The site on this bacterial four helix bundle protein posed a problem of mixed chemistry. Its nonpolar side chains lay among acids, bases and amides on a helical surface, so a binder had to cover hydrophobic groups while leaving nearby charges either paired or in water. All structures and outcomes described here were computed, and none was measured.

Target sequence: MKEDMKERTFQFATRIVKLCRVLDDTPGAARTLAKQLLRSGTSIGANVEEGQGSQSKADFVSKYSIACKEARETHYWLRLLVASELMTESRLSELIDESNQLIAILTTIIKKTKEGMK

Starting minibinder, 76 residues: NGDSILGKTNVEGYTAEDIIAKFPYFMRYAKRKARRLKRDGYSEEDIRDILREFLENRFKNIKPEVIEKLVDYITQ

Structure prediction before any mutation:
Amino acid sequence: MKEDMKERTFQFATRIVKLCRVLDDTPGAARTLAKQLLRSGTSIGANVEEGQGSQSKADFVSKYSIACKEARETHYWLRLLVASELMTESRLSELIDESNQLIAILTTIIKKTKEGMK
Amino acid sequence: NGDSILGKTNVEGYTAEDIIAKFPYFMRYAKRKARRLKRDGYSEEDIRDILREFLENRFKNIKPEVIEKLVDYITQ
Repeated sequence: MKEDMKERTFQFATRIVKLCRVLDDTPGAARTLAKQLLRSGTSIGANVEEGQGSQSKADFVSKYSIACKEARETHYWLRLLVASELMTESRLSELIDESNQLIAILTTIIKKTKEGMK
Repeated sequence: NGDSILGKTNVEGYTAEDIIAKFPYFMRYAKRKARRLKRDGYSEEDIRDILREFLENRFKNIKPEVIEKLVDYITQ
């Protein structure tokens, strides 16, 4: 179990909150997508926190699987914002790359935890 | 650069050398992320597994042999 995931996902969530504050200044699609992005982007760390406090490997896998699902949804919203020209690629490239890295890390942790349950 | 915000970049038929040459900013980024994982206490085996997932999430139709060469390059 990797000790840094709480901090890394918390820092990611703070960057998502900052982005969503900027998007909320624009009525319509930008503000609406910001609400979806805020929920999914902050839920990653919330589920990591719950998983690290879990009492069983099965509960840990369940919580981390939810975190991974939220990271994939966040990755989608970030790409949609760029593709729809509501944000520039240069402004979001680091968040997009970080969300993709979080997916890779969570996927690997889940796989290795499941292998240890056999 | 070959980064696609619409999905994975198709690299069917590419060698590891082709990918390194064509996506130098991505490779530099991947190396930086690998160093962060090492600093954060991940084992070499875990780092390689994470990079395999990272590459598969980024590139479509990438062969396992190419993935291993890229992971070797990134972790040098």

In the starting model, the binder's third and fourth helices made most of the interface, along the target stretch from Asp97 to Lys112 and beside target Asp4 and Arg8. Its first helix met a separate patch around target Val82. Each trial edited the working design, meaning the best binder predicted so far.

## Trial 1: Gly7Asp, Arg36Thr, Phe54Tyr

With Gly7Asp, Arg36Thr and Phe54Tyr included, the binder was predicted to track the working design closely. In its fourth helix, Tyr54 kept the ring's packing against target Asn100 and Gln101 and added a hydrogen bond to Asp97. However, binder Thr36 lost touch with target Arg8, Asp7 in the loop found no steady partner, and contacts elsewhere lapsed, including binder Leu37 against target Ile105. Gains and losses may have cancelled, and the edits were not kept.

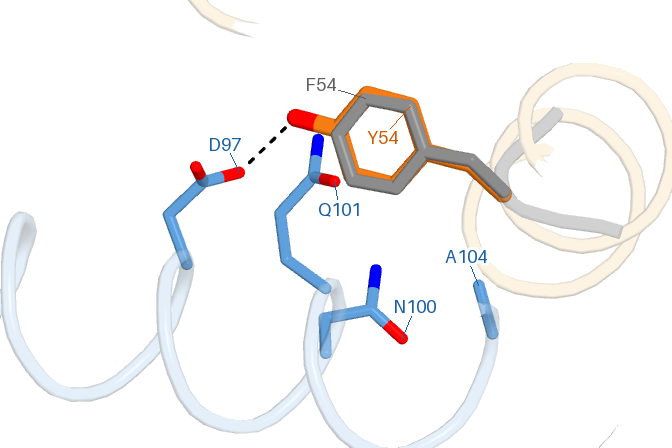
Phe54Tyr, with the old side chain gray, the new one orange, and target Asp97, Asn100, Gln101 and Ala104 blue. Each close-up shows one of several predicted models, with close polar atoms joined by dashes; the text goes by what most predictions agree on, which may be fewer bonds.

## Trial 2: Leu6Val

Leu6Val gave a binder predicted to bind more weakly than the working design. Leu6, in the binder's first helix, had only grazed target Arg79 and Ala83, and the variant could not be placed reliably. Such light contacts did not explain the loss, and the working design stood.

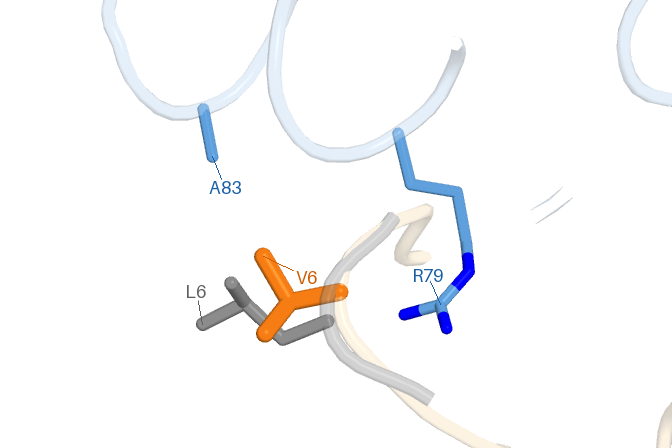
Leu6Val beside target Arg79 and Ala83.

## Trial 3: Ile5Thr, Tyr29Phe, Asp40Glu

Under Ile5Thr, Tyr29Phe and Asp40Glu, predicted affinity fell sharply. Binder Ile5 had rested on target Val82, Ala83 and Glu89, binder Tyr29 had hydrogen bonded to the backbone of target Asp97 and Glu98, and binder Asp40 had adjoined target Asp4. Losing nonpolar bulk or the tyrosine hydroxyl could have hurt, but the edits came together and left no dependable structure.

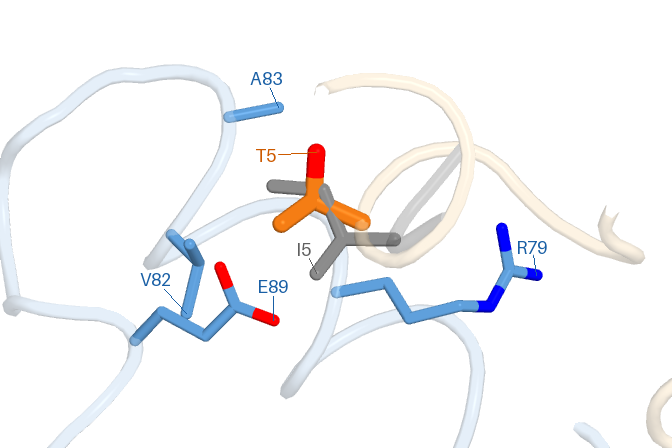
Ile5Thr among target Arg79, Val82, Ala83 and Glu89.

## Trial 4: Arg36His, Asp40Glu, Asp49Asn

Next to the working design, the Arg36His, Asp40Glu and Asp49Asn variant was expected to bind far worse. Its placement was uncertain, but neutralizing binder Asp49 would remove a salt bridge to target Lys112. The other two edits reshaped third-helix side chains that had leaned on target Arg8 and Asp4. Any of these might have contributed.

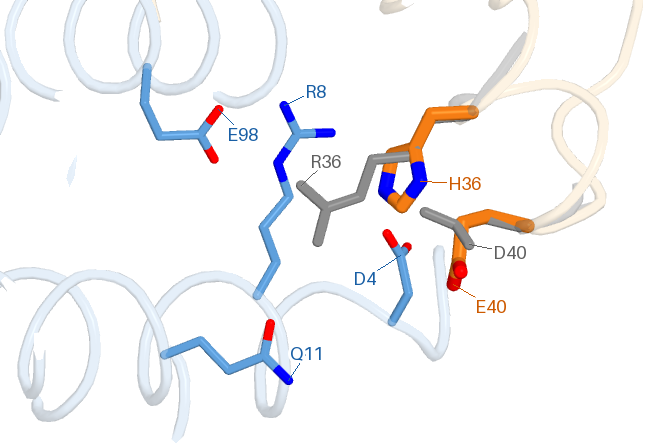
Arg36His and Asp40Glu, laid onto the earlier pose, near target Asp4, Arg8, Gln11 and Glu98.

## Trial 5: Lys33Pro, Tyr42His, Phe54Pro

Carrying Lys33Pro, Tyr42His and Phe54Pro, the modelled complex appeared far less stable than the working design's. Binder Lys33 had paired with target Glu98, the binder's loop residue Tyr42 had hydrogen bonded to target Asp4, and its Phe54 had covered target Asn100 and Gln101. No clear arrangement replaced these. Proline lacks the amide hydrogen a helix needs, so both main interface helices were plausibly disturbed.

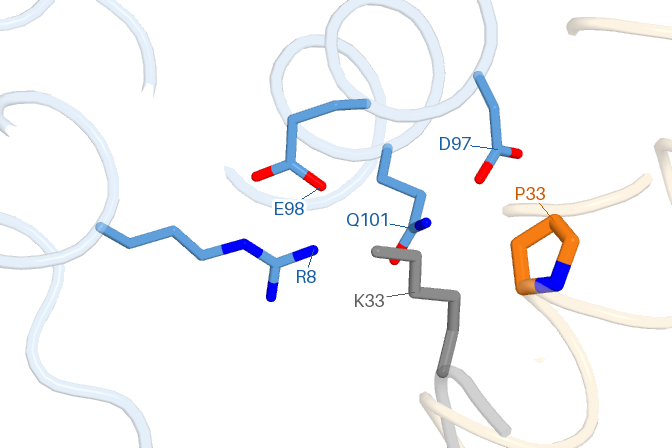
Lys33Pro with target Arg8, Asp97, Glu98 and Gln101.

## Trial 6: Arg58Tyr

Against the working design, Arg58Tyr was predicted to leave binding about unchanged. Arg58, in the binder's fourth helix, had just brushed target Asn100, and tyrosine made no lasting contact, suggesting a peripheral position. Elsewhere, binder Ile5 lost target Glu89 and binder Tyr29 its bond to target Glu98, while binder Lys33 escaped the like charge of target Arg8. The edit was not retained.

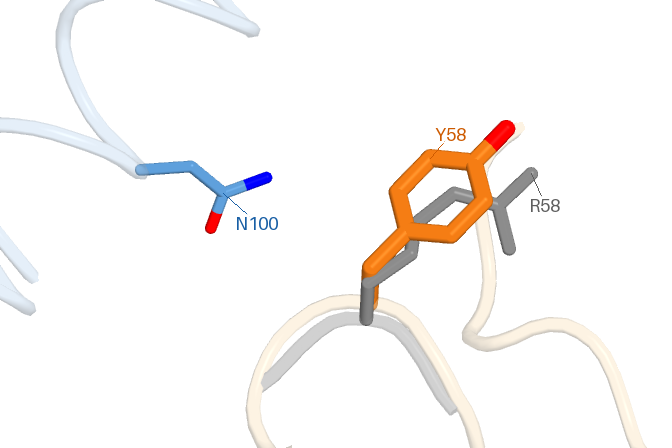
Arg58Tyr near target Asn100.

## Trial 7: Ala21Lys, Asp46Lys, Phe54Tyr

With Ala21Lys, Asp46Lys and Phe54Tyr present, the binder was expected to underperform the working design. Binder Asp46 had formed a salt bridge with target Lys112, and reversing its charge would set two lysines together. That was a plausible cost, though without a trustworthy structure it could not be separated from the new tyrosine or from the change at binder Ala21, which had made no steady target contact.

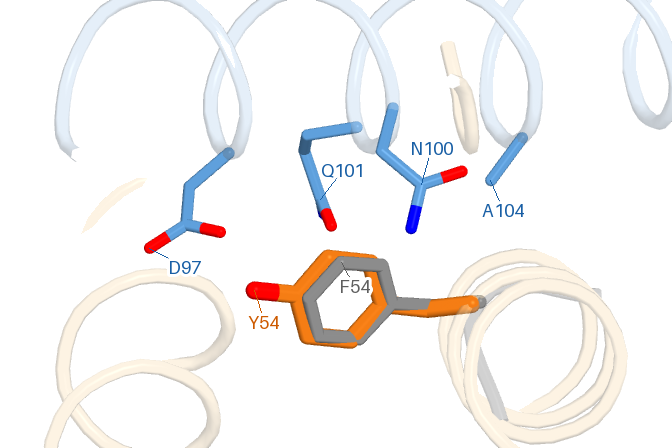
Phe54Tyr, superposed on the earlier pose, with target Asp97, Asn100, Gln101 and Ala104.

## Trial 8: Leu6Gln, Arg36Leu, Glu53Asp

Under Leu6Gln, Arg36Leu and Glu53Asp, computed affinity dropped steeply. Glu53, in the binder's fourth helix, had lain across target Ala104 and Thr107 and paired with Lys111, a reach aspartate might lack. The binder also gained a polar group at position 6 and lost the arginine beside target Arg8. The geometry was unresolved, and no one edit could be blamed.

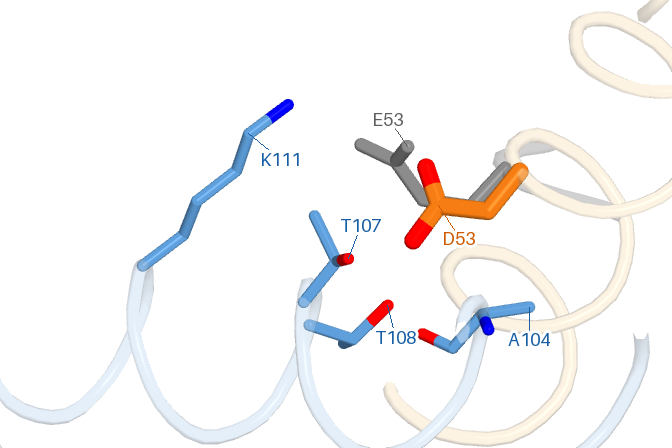
Glu53Asp, laid onto the earlier pose, facing target Ala104, Thr107, Thr108 and Lys111.

## Trial 9: Leu6Gly

Next to the working design, the Leu6Gly variant was predicted to bind worse. It took up no convincing position, and the leucine's faint contacts with target Arg79 and Ala83 explained little. Glycine's flexibility may have loosened the binder's first helix.

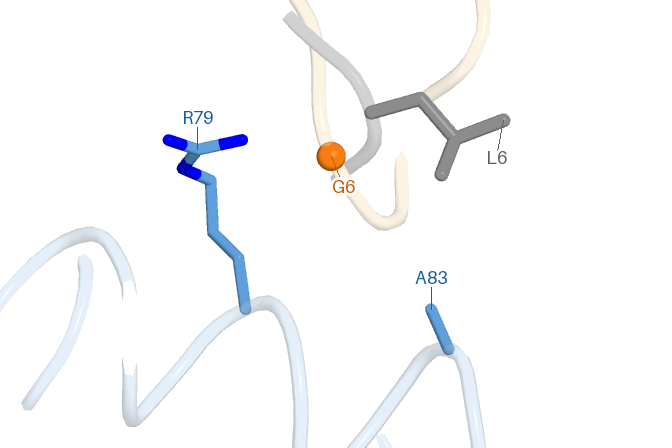
Leu6Gly beside target Arg79 and Ala83.

## Trial 10: Tyr29Arg

Carrying Tyr29Arg, the modelled complex appeared more stable than the working design's. In the binder's third helix, tyrosine's hydrogen bonds to the target backbone gave way to a salt bridge with target Asp97, and packing against that residue was preserved. Binder Lys33 also gained a salt bridge to the same aspartate. A long cationic side chain probably suited this acidic stretch, and the variant became the working design.

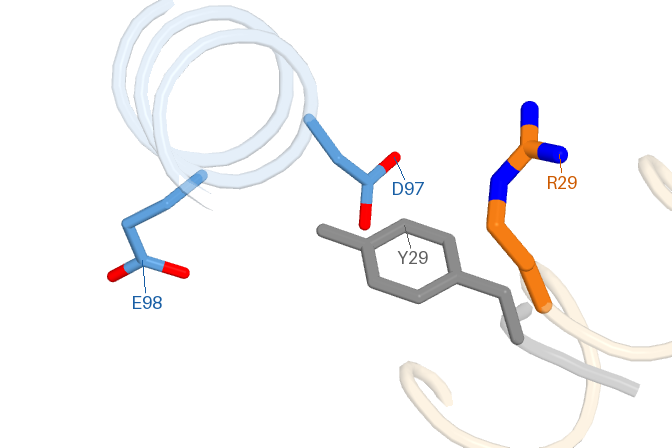
Tyr29Arg opposite target Asp97 and Glu98.

## Trial 11: Leu6Val

Against the new working design, Leu6Val was predicted to leave binding much the same. This time binder Val6 settled on target Val82 and made a backbone hydrogen bond to Arg79. Binder Ile5 and Asn57 gained hydrogen bonds to target Glu89 and Asn100 respectively, while binder Asp46 left target Met1. The added contacts brought no clear benefit and the edit was not kept, but the contrast with trial 2 suggested that its effect depended on the rest of the binder.

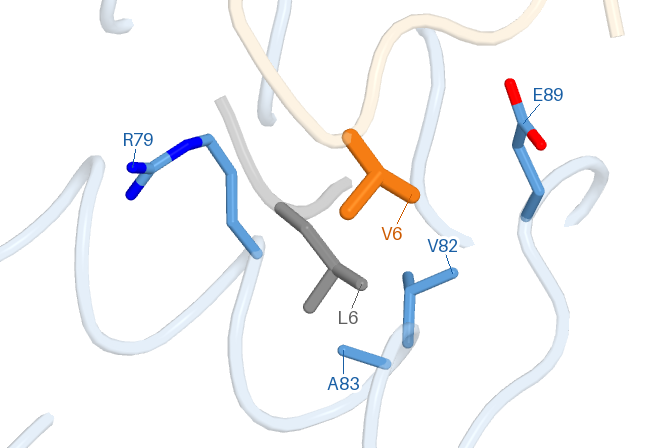
Leu6Val, with the old binder laid onto the new pose, near target Arg79, Val82, Ala83 and Glu89.

## Trial 12: Leu37Phe

Leu37Phe gave a binder computed to bind more weakly than the working design. Both side chains touched target Ile105, but with the ring present, binder Lys33 lost its salt bridge to target Glu98 and binder Arg36 its packing against target Arg8. The extra bulk may have displaced these neighbours along the third helix.

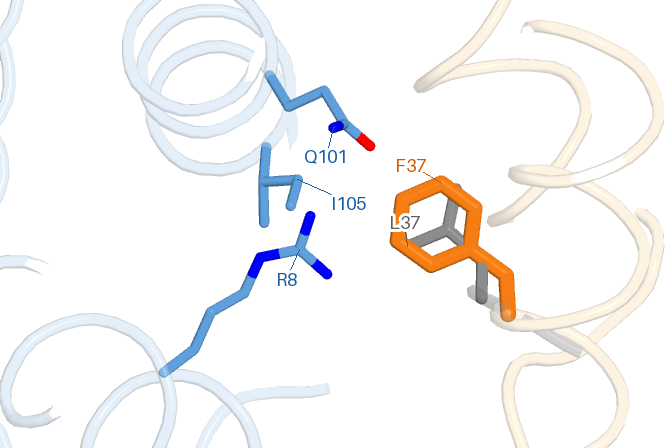
Leu37Phe with target Arg8, Gln101 and Ile105.

## Trial 13: Glu53Asp

Under Glu53Asp alone, predicted affinity went far down. The charge was unchanged and the side chain just one methylene shorter, yet no reliable complex emerged. Glutamate's length was probably needed to span target Ala104 and Thr107 and reach Lys111, although aspartate's lower helix propensity could also have mattered.

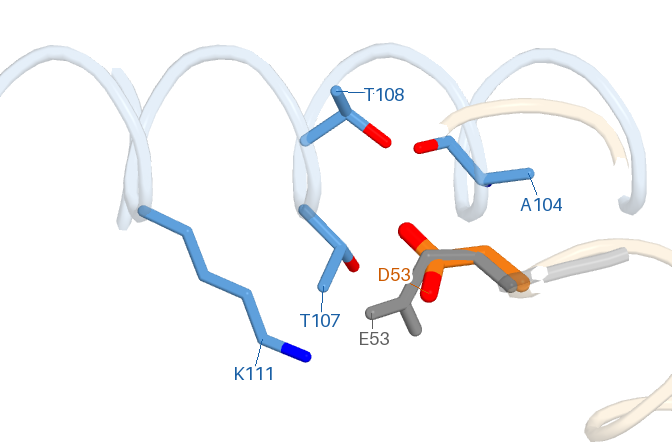
Glu53Asp, superposed on the earlier pose, with target Ala104, Thr107, Thr108 and Lys111.

## Trial 14: Asn1Ser, Phe54Asp, Ile67Arg

Next to the working design, the Asn1Ser, Phe54Asp and Ile67Arg variant was expected to bind far worse. Its docking was ambiguous, but aspartate would remove the ring from target Asn100 and Gln101 and bring an acid near Asp97. Binder Asn1 and Ile67 had made no steady target contact, though charging the latter, in the fifth helix, might have harmed the fold.

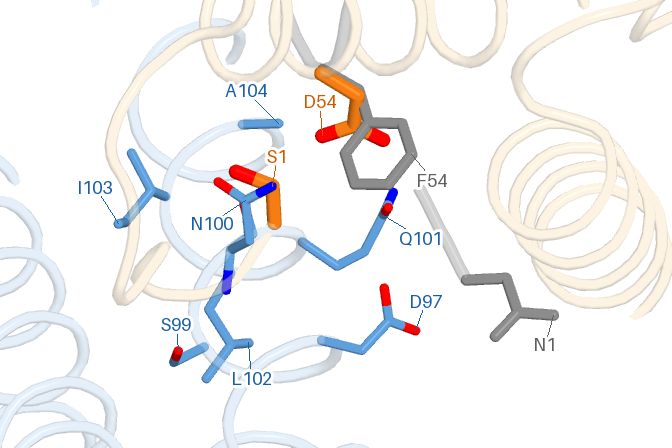
Phe54Asp and Asn1Ser, laid onto the earlier pose, with target residues including Asp97, Asn100, Gln101 and Ala104.

## Trial 15: Glu53Gly

Carrying Glu53Gly, the computed complex appeared far less stable than the working design's. Glycine could supply neither the packing against target Ala104 and Thr107 nor the salt bridge to Lys111, and the binder found no definite seat. As with aspartate, lost reach and a weakened helix were both plausible causes.

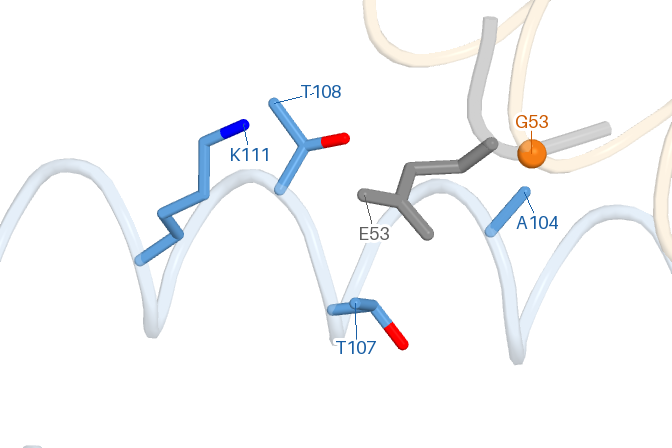
Glu53Gly opposite target Ala104, Thr107, Thr108 and Lys111.

## Trial 16: Asp40Asn, Ile50Leu, Glu53Pro

Against the working design, Asp40Asn, Ile50Leu and Glu53Pro were predicted to make a much poorer binder. Proline removed the glutamate and may have kinked the fourth helix, while leucine changed the branching that had fitted target Ala104, Ile105 and Thr108. With the structure in doubt, any relief from removing the acid beside target Asp4 could not be judged.

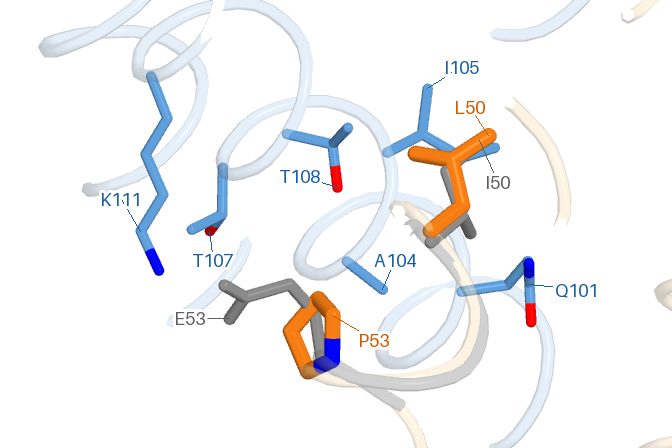
Ile50Leu and Glu53Pro, laid onto the earlier pose, along target Gln101, Ala104, Ile105, Thr107, Thr108 and Lys111.

## Trial 17: Arg36Tyr

With Arg36Tyr included, the binder was predicted to fall far short of the working design. Binder Arg36 had rested against target Arg8 despite their like charges, and tyrosine yielded no credible arrangement. Arginines can pack together, and that fit may have outweighed the repulsion. Still, threonine was tolerated amid other edits in trial 1, so the bulky ring itself may have been the problem.

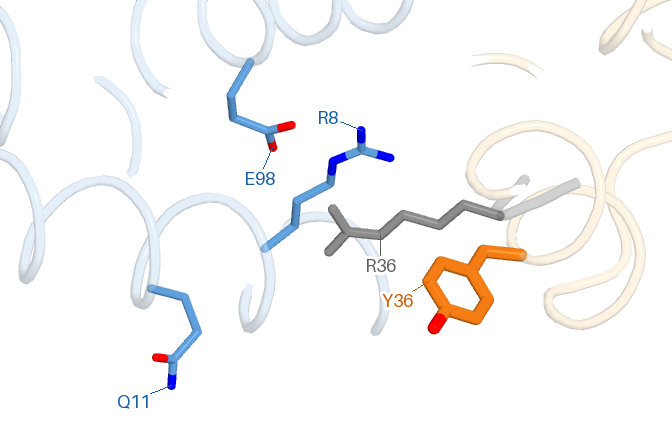
Arg36Tyr near target Arg8, Gln11 and Glu98.

## Trial 18: Leu6Val, Phe54Tyr, Asp72Glu

Leu6Val, Phe54Tyr and Asp72Glu gave a binder predicted to bind far more strongly than the working design. Where leucine had only skimmed the surface, binder Val6 met target Val82 and made a backbone hydrogen bond to Arg79. Binder Tyr54 stayed on target Asn100 and Gln101 while adding packing and a hydrogen bond to Asp97, a natural partner for its hydroxyl. Glu72, in the binder's fifth helix, had no steady target contact, like the aspartate before it.

Valine alone had been neutral in trial 11, and neither other edit was isolated, so the gain belonged to the combination. All three entered the working design.

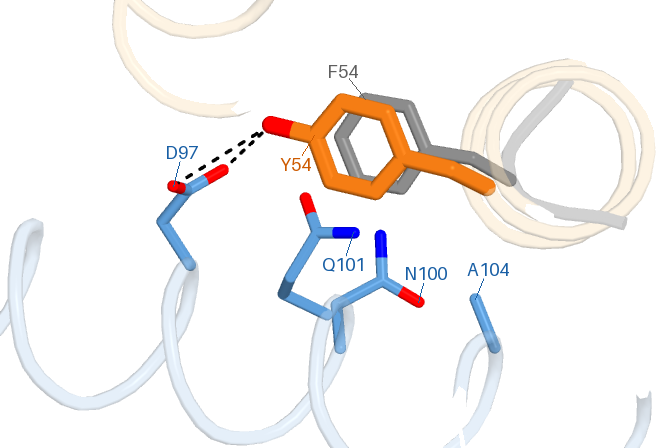
Phe54Tyr with target Asp97, Asn100, Gln101 and Ala104.

## Trial 19: Lys33Phe

Under Lys33Phe, predicted affinity rose greatly. The lysine, in the binder's third helix, had formed salt bridges with target Asp97 and Glu98 but also sat near the positive Arg8. Phenylalanine gave up those charge interactions, stayed against target Gln101 and extended onto Ile105. Nonpolar packing and relief of repulsion apparently outweighed the salt bridges, and the edit was kept.

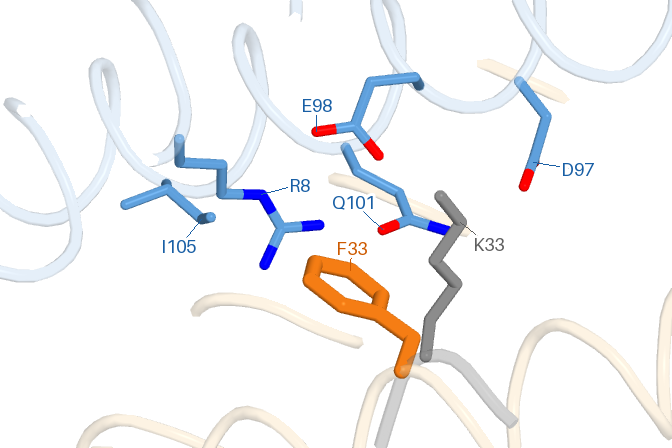
Lys33Phe among target Arg8, Asp97, Glu98, Gln101 and Ile105.

## The resulting design

The best design carried Leu6Val, Tyr29Arg, Lys33Phe, Phe54Tyr and Asp72Glu. It was predicted to bind far better than the start, with a confidently modelled interface.

Final sequence: NGDSIVGKTNVEGYTAEDIIAKFPYFMRRAKRFARRLKRDGYSEEDIRDILREYLENRFKNIKPEVIEKLVEYITQ

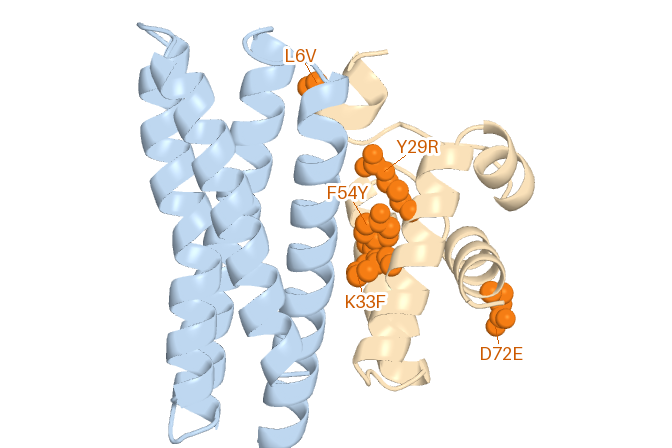
The whole final complex, with the target pale blue, the binder pale orange, and side chains that differ from the start as orange spheres.

## What the predictions favored

At the centre of the site, the predictions favored a binder arginine at position 29, facing target Glu94 and Asp97, and a phenylalanine at 33, covering target Gln101 and Ile105. Binder Leu37 and Ile50 supplied aliphatic packing around that same isoleucine. Binder Tyr54, bonded to target Asp97, and binder Val6, against target Val82, were favored only as part of a combination.

Toward one end, binder Glu45, Asp46 and Asp49 paired with target Lys112, and binder position 53 called for a full-length glutamate to meet target Lys111. Binder Tyr42 hydrogen bonded to target Asp4, while at the other end binder Ile5 lay against target Glu89, Ser93 and Ile96. Of these positions, only 53 was tested alone.

The predictions argued against shortening binder Glu53, or placing tyrosine at 36, phenylalanine at 37 or glycine at 6. Less directly, they disfavored prolines in the interface helices, an acid at 54, and loss of the acids around target Lys112.